The target was the regulatory protein MerR from Liquorilactobacillus.

Target sequence: MKKLTHNLLTDPEFVSRIKEIMRQDNFLLGIGDIARATGVSQRKLRYWEQRGYIKAAKCADNHQHRKYSYYTMARISLIKSYLDSGFTLKAAVEKTQAHDQAAAAIHKMFKERISGVRRLADGYEFDLGPLKEQPNTHVVAVIKQAEPTSLLLKKDRH

Starting minibinder sequence: SSSGSYLFFMLSFTIIMIPLEMFGMEDDGFNLIDEVLEETIGTEEFFPFANVMRSFFKAKGDKKALKRFEKLYEKYKKKLKEMKEQ

Computed backbone of the complex, before any changes:
Amino acid sequence: MKKLTHNLLTDPEFVSRIKEIMRQDNFLLGIGDIARATGVSQRKLRYWEQRGYIKAAKCADNHQHRKYSYYTMARISLIKSYLDSGFTLKAAVEKTQAHDQAAAAIHKMFKERISGVRRLADGYEFDLGPLKEQPNTHVVAVIKQAEPTSLLLKKDRH
Amino acid sequence: SSSGSYLFFMLSFTIIMIPLEMFGMEDDGFNLIDEVLEETIGTEEFFPFANVMRSFFKAKGDKKALKRFEKLYEKYKKKLKEMKEQ
């Protein structure tokens, strides 16, 4: 048995918390935590940052404490996995850089469009917000493992 | 098999982070991890995805969640071994 969260799409507090997560600003990691989590030494992380292979997150406060997003941690882990597979550092970085612009664009889309998520029995619905010309009609992405992702139009009852 | 797999990985990671971090929807988060492990098993994305999730749970310092992940991952390592024994 599992819990189905039907009210996720209509809960304004939930939508606000989703938007916080998508900003990535609220889940920042120190360099020590990143090093421990990824198995990449702090010295290597500083070197990779110096070379421009990774970027510290923008910090509203003090630049003395370098902070990294979960997104950057994921990239560091990918680079390390490619290194462990025998790629050179330059090649490993290039494999992750090939999709940086696409990943940033997808992240921007999620930050700007996502207005809700709902668990289905066999997947998820992501509410991508209203159509520009039909403000009470939403685009909903339906993601199921066994099927191609589909897009639906759903009328907003509010 | 191609560069589209990296985009799938990053979307999957982003989607997993929502239930896992926001609302204590741990079961939903792990169901998504399970789905991605199953989708990627036998492909070149399997181990990098698992390594990213392990890094994430280590970064959180949540030992229970890390243990739960390792148990789930072990299920798929066993499945991968069985696939190779054909």

All structures and binding effects described here were computed, and none was measured experimentally.

Round 1 tested N31Q in the binder's second helix, where Asn31 had no steady contact with the target. Predicted binding was essentially unchanged, and the mutation was not kept. Gln31 also made no lasting contact, which probably explains the result.

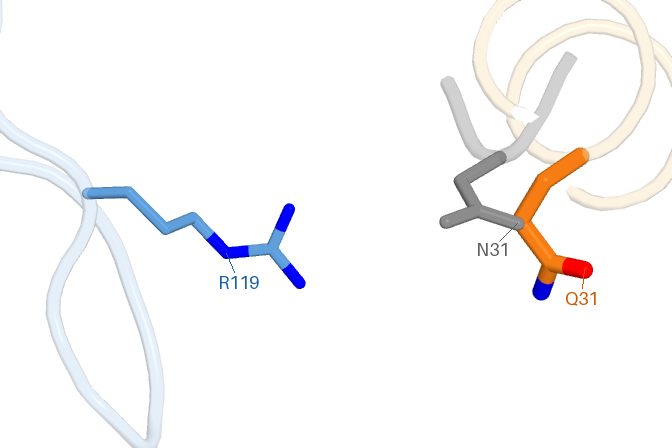
N31Q with target Arg119, showing the old side chain in gray, the new one in orange and the target in blue. These views use one predicted model apiece and draw its polar contacts as dashes; the text goes by what most predictions agree on, which may be fewer bonds.

Round 2 combined Y6F, I18E, F23P and S55A. Binder Tyr6 had touched target Leu78 and His99, binder Ile18 and Phe23 had both met target Ile18, and binder Ser55 had hydrogen-bonded to target Ser77 and the Ala37 backbone. The set made little predicted difference and was dropped. Binder Pro23 lost steady contact and Ala55 lacked the hydrogen bonds, but Glu44 formed a salt bridge with target Lys95, and binder Glu45 a hydrogen bond with target Tyr82. Gains and losses may have cancelled.

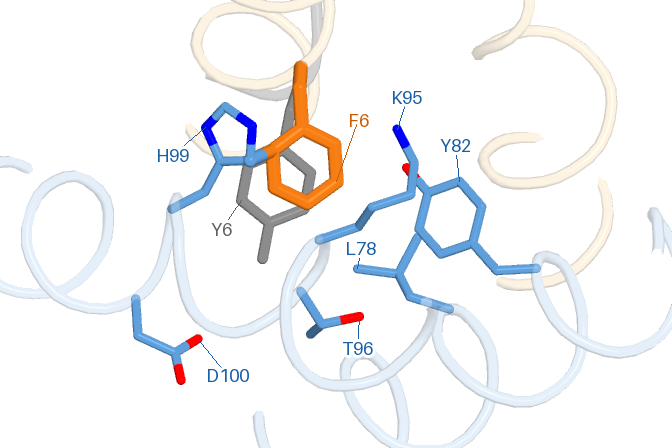
Y6F among target residues including Leu78, Tyr82 and His99.

Round 3 introduced L7F, P48I, V52A and F56N. The binder's Leu7 had rested against target Ala102, while its third helix had placed Pro48 on target Ser81, Val52 on target Ala74, Ser77 and Leu78, and Phe56 on target Tyr70. The result was a predicted loss against the starting design. No reliable complex was modelled, though shrinking Val52 and making position 56 polar may have removed useful nonpolar surface.

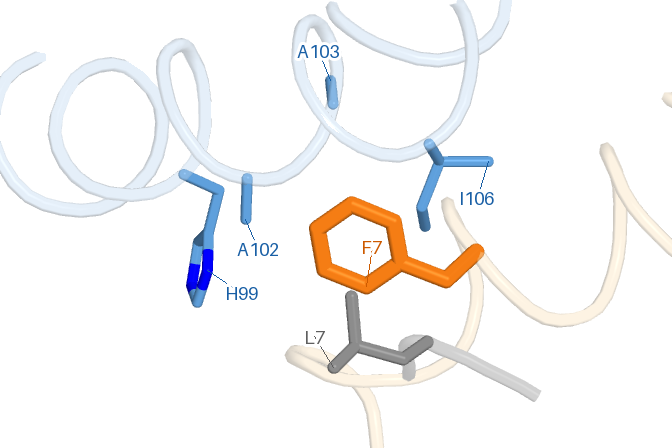
L7F with target His99, Ala102, Ala103 and Ile106.

Round 4 made L7H, E39Q, V52F and K58W. Besides Leu7 and Val52, this replaced binder Glu39, which had no steady partner, and Lys58, which lay against target Ala37. The mutations were predicted to impair binding and were discarded. The binder's placement was uncertain; one possibility is that phenylalanine was too large for the valine's site.

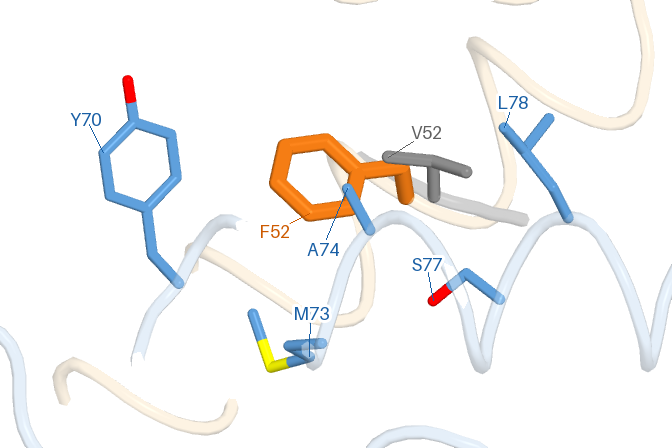
V52F with target Tyr70, Met73, Ala74, Ser77 and Leu78.

In round 5, D28W replaced a second-helix aspartate that had formed a salt bridge with target Arg119. A predicted gain made this the best design so far. Binder Trp28 lay against target Tyr124, and binder Met17 and Met25 reached target Ile21 and Phe14, respectively. The added nonpolar contact presumably outweighed the lost charge pair.

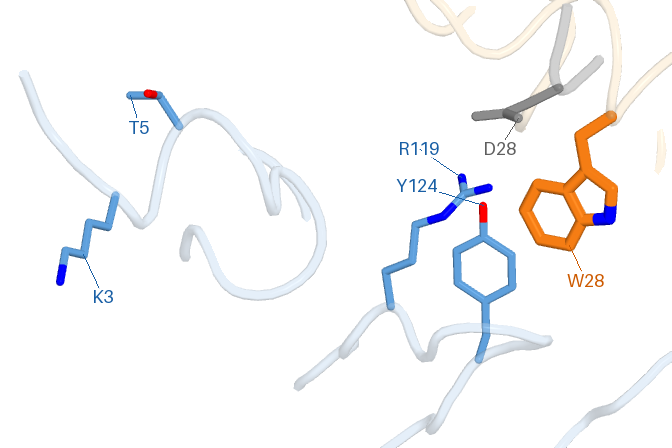
D28W with target Lys3, Thr5, Arg119 and Tyr124.

Round 6 added F23P to the Trp28 design, in which this loop phenylalanine only grazed target Leu8. Predicted binding stayed level, so Phe23 was retained. Pro23 merely brushed target Leu8 and Arg17, suggesting that neither side chain contributed much in this setting.

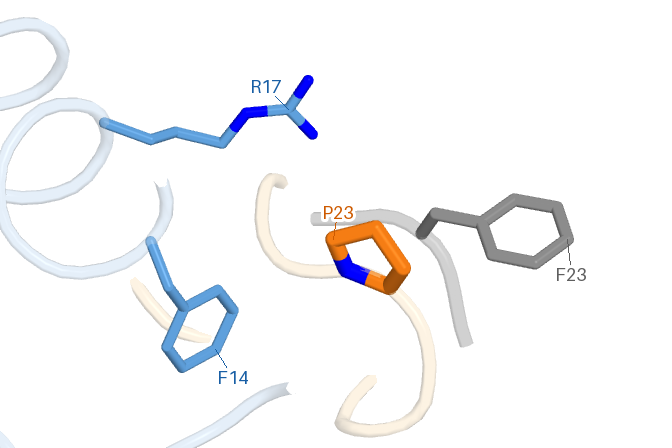
F23P with target Phe14 and Arg17.

Round 7 combined F9P, L11V, E44M and the reversion W28D. In the binder's first helix, Phe9 had touched target Leu78, and Leu11 had touched target Ile106 and Phe110. Binder Trp28 had met target Tyr124, while Glu44, in a binder loop, had no steady contact. Together the mutations were predicted to improve binding, and all were carried forward.

The binder shifted on the target. Its Pro9 met target Leu78 and His99, its Val11 sat among target Ala102, Ala103 and Ile106, and its Met44 reached target Phe87 and Lys95, while the restored Asp28 made almost no contact. Smaller side chains may have let the first helix settle closer, since binder Met10 also gained target Arg75 and Leu78, but no single mutation could be credited.

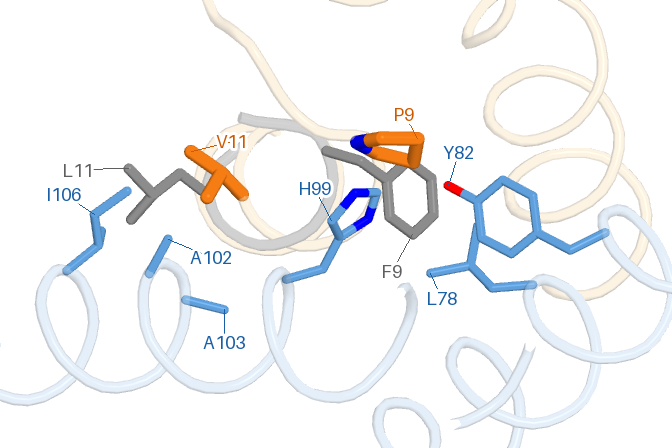
L11V and F9P near target Leu78, His99, Ala102 and Ile106, with the old binder superimposed on the new pose.

Round 8 tested V11E, M25I, S55I and A59W. Binder Val11 had occupied the patch around target Ala103, binder Met25 had touched target Tyr124, and binder Ser55 had retained its hydrogen bonds. Binder Ala59 had faced target Leu29 and Tyr70. A large predicted loss ruled the variant out. No dependable structure emerged, but a charge in a nonpolar patch and extra bulk at positions 55 and 59 were plausible causes.

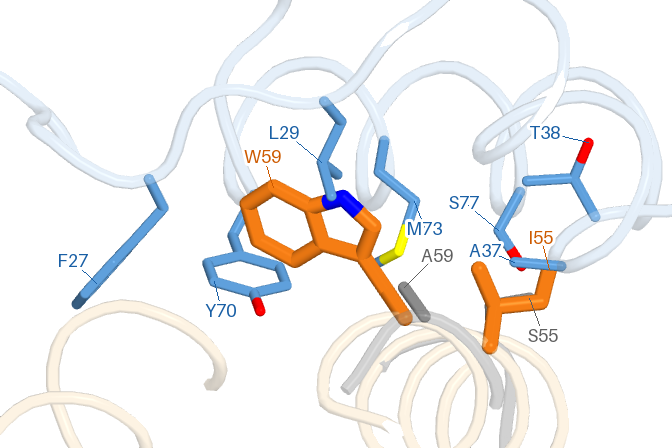
S55I and A59W overlaid on the earlier pose, near target Leu29, Ala37, Tyr70 and Ser77.

Round 9 brought M10W, D28H, P48I and S55P. Binder Met10 had nestled among target Tyr71, Ala74, Arg75, Leu78 and His99, and binder Pro48 against target Ser81 and Tyr82. The binder's Asp28 had been peripheral and its Ser55 hydrogen-bonded. This set was predicted to impair binding severely and was not kept. Its contacts could not be assigned, although tryptophan may have overfilled the methionine's pocket and proline may have distorted the third helix.

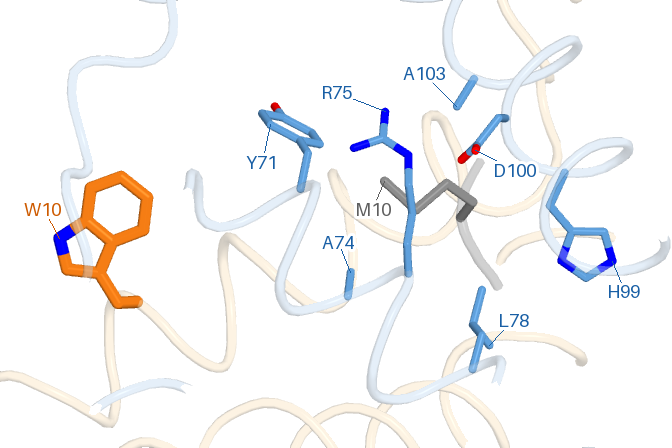
M10W overlaid on the earlier pose, near target Tyr71, Ala74, Arg75, Leu78 and His99.

In round 10, the mutations were F13Y, F23D, D28N and V52F. Binder Phe13 had contacted target Tyr70, Tyr71 and Ala74, and binder Phe23 now lay against target Ile18, Val117 and Phe126. The binder's Asp28 had skimmed target Gln145, and its Val52 had remained on target Ala74 and Leu78. The predicted loss was large, leaving the best design so far unchanged. No trustworthy pose was obtained. Crowding by Phe52 would fit both this result and round 4, though V52F was never tested alone.

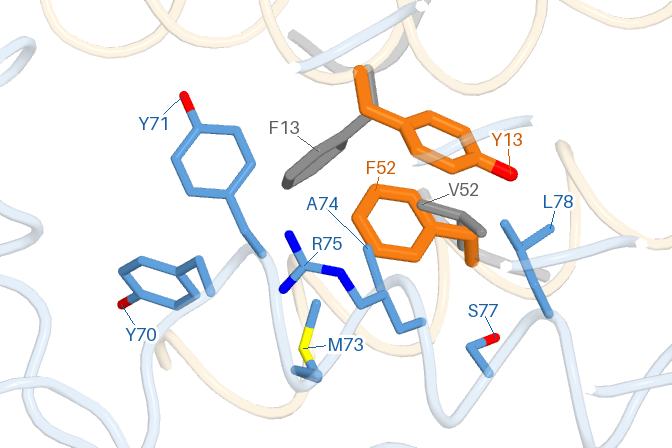
V52F and F13Y overlaid on the earlier pose, near target Tyr70, Tyr71, Ala74 and Leu78.

Round 11 applied P9V, M10L, E21Q and M22I. Binder Pro9 and Met10 had shared target Leu78 and His99, binder Glu21 had touched target Phe27, and binder Met22 had met target Ile21 and Met22. The variant gave a predicted loss and was set aside. In a shifted pose, binder Val9 and Leu10 both lacked contact with target His99, Leu10 also missed target Arg75, and binder Ile22 kept only target Ile21. Despite some new contacts elsewhere, a looser fit around target His99 may have been responsible.

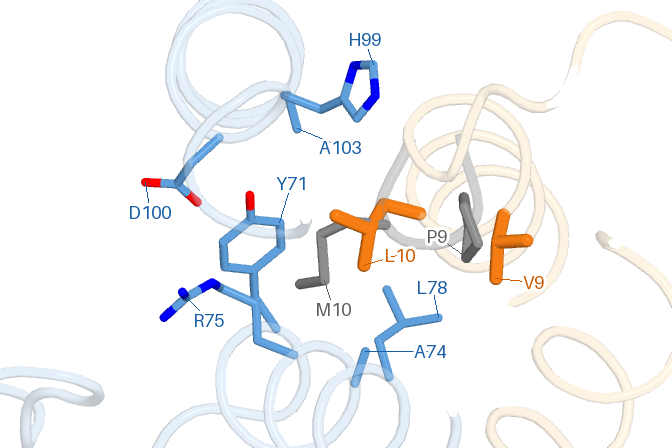
M10L and P9V with target residues including Tyr71, Arg75, Leu78 and His99.

Round 12 tried P9T, F23I, V52Q and K58F. Binder Pro9 and Val52 had both touched target Leu78, while binder Phe23 and Lys58 had met target Ile18 and Ala37, respectively. The combination was predicted to impair binding sharply and was rejected. The binding mode was unresolved, but a longer, polar glutamine may have suited the valine's site poorly.

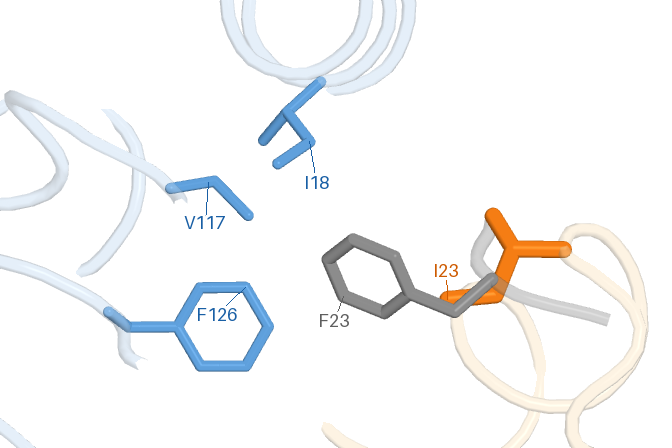
F23I overlaid on the earlier pose, with target Ile18, Val117 and Phe126.

Round 13 combined F13W, E21D, M22F and A59S. Binder Phe13 and Ala59 had shared target Tyr70, and binder Glu21 and Met22 had rested on target Phe27 and Ile21, respectively. A large predicted loss followed, and nothing was kept. With no credible complex to inspect, crowding by the larger aromatic side chains remained a conjecture.

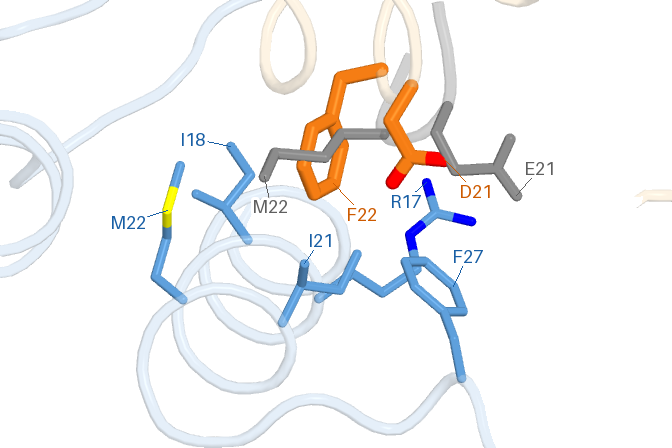
M22F and E21D overlaid on the earlier pose, near target Ile21, Met22 and Phe27.

Round 14 tested S55Y alone. The binder's serine had touched target Met73 while hydrogen-bonding to target Ser77 and the Ala37 backbone. This one mutation was predicted to impair binding greatly, so the serine stayed. The variant could not be placed reliably. Because the set containing S55A had been tolerated, albeit in the starting design, tyrosine's bulk seemed a likelier cause than the lost hydrogen bonds alone.

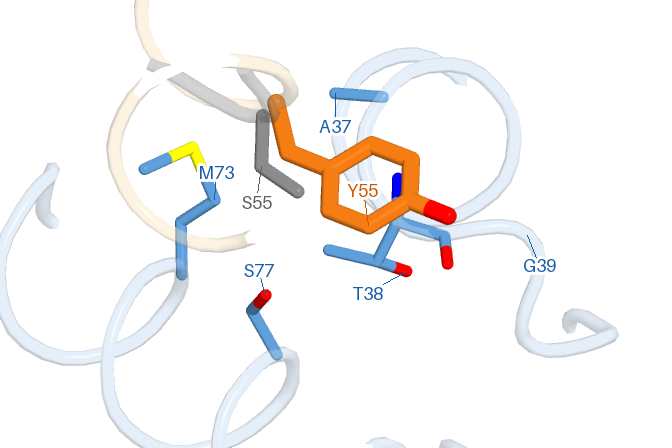
S55Y overlaid on the earlier pose, near target Ala37, Thr38, Met73 and Ser77.

Round 15 made F23P in the round 7 design, where binder Phe23 contacted target Ile18, Val117 and Phe126. This time it produced a predicted gain and was kept. Pro23 touched target Leu9, binder Glu21 gained a backbone hydrogen bond with target Arg17 and contact with target Ile21, and binder Met22 reached target Phe14. Proline may have shaped the loop to present its neighbours better, a benefit that apparently depended on the round 7 mutations, given the neutral result in round 6.

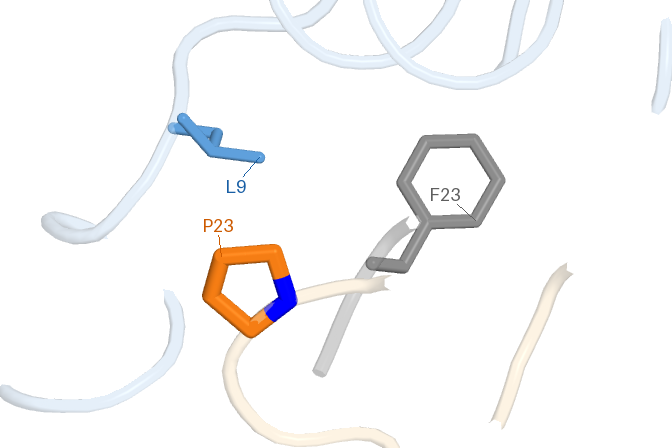
F23P beside target Leu9, with the old binder superimposed on the new pose.

The round 15 design was the best overall, with a large predicted gain over the start. It carried F9P, L11V, F23P and E44M.

Final sequence: SSSGSYLFPMVSFTIIMIPLEMPGMEDDGFNLIDEVLEETIGTMEFFPFANVMRSFFKAKGDKKALKRFEKLYEKYKKKLKEMKEQ

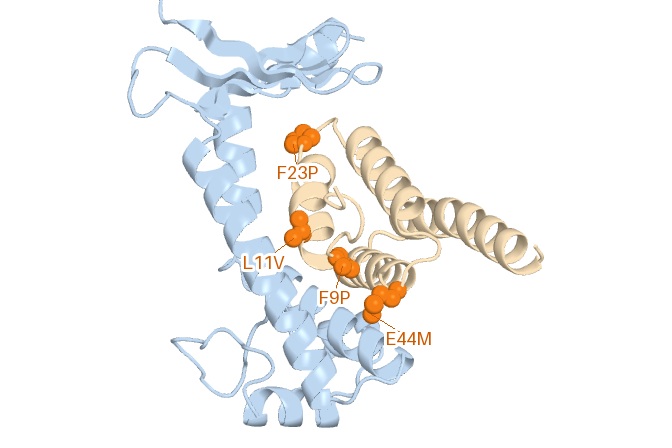
The final complex, with the target in pale blue, the binder in pale orange and side chains that differ from the start as orange spheres.

The predictions favored a largely nonpolar interface carried by the binder's first and third helices. In the first, they favored compact Pro9 and Val11 around a flexible Met10, facing target Leu78, His99 and Ala103, with binder Phe13 against target Tyr70 and Tyr71. In the third, they favored retaining Pro48, a modest hydrophobic residue at 52 and a small one at 55, where serine could hydrogen-bond to target Ala37 and Ser77. In the binder's loops, Met44 reached target Phe87, and Pro23 was predicted to help only in the shifted pose. The clearest thing to avoid was bulk at binder position 55. Charge at 11, larger rings at 10 or 13 and replacement of Val52 also appeared unfavorable, but were tested only alongside other mutations.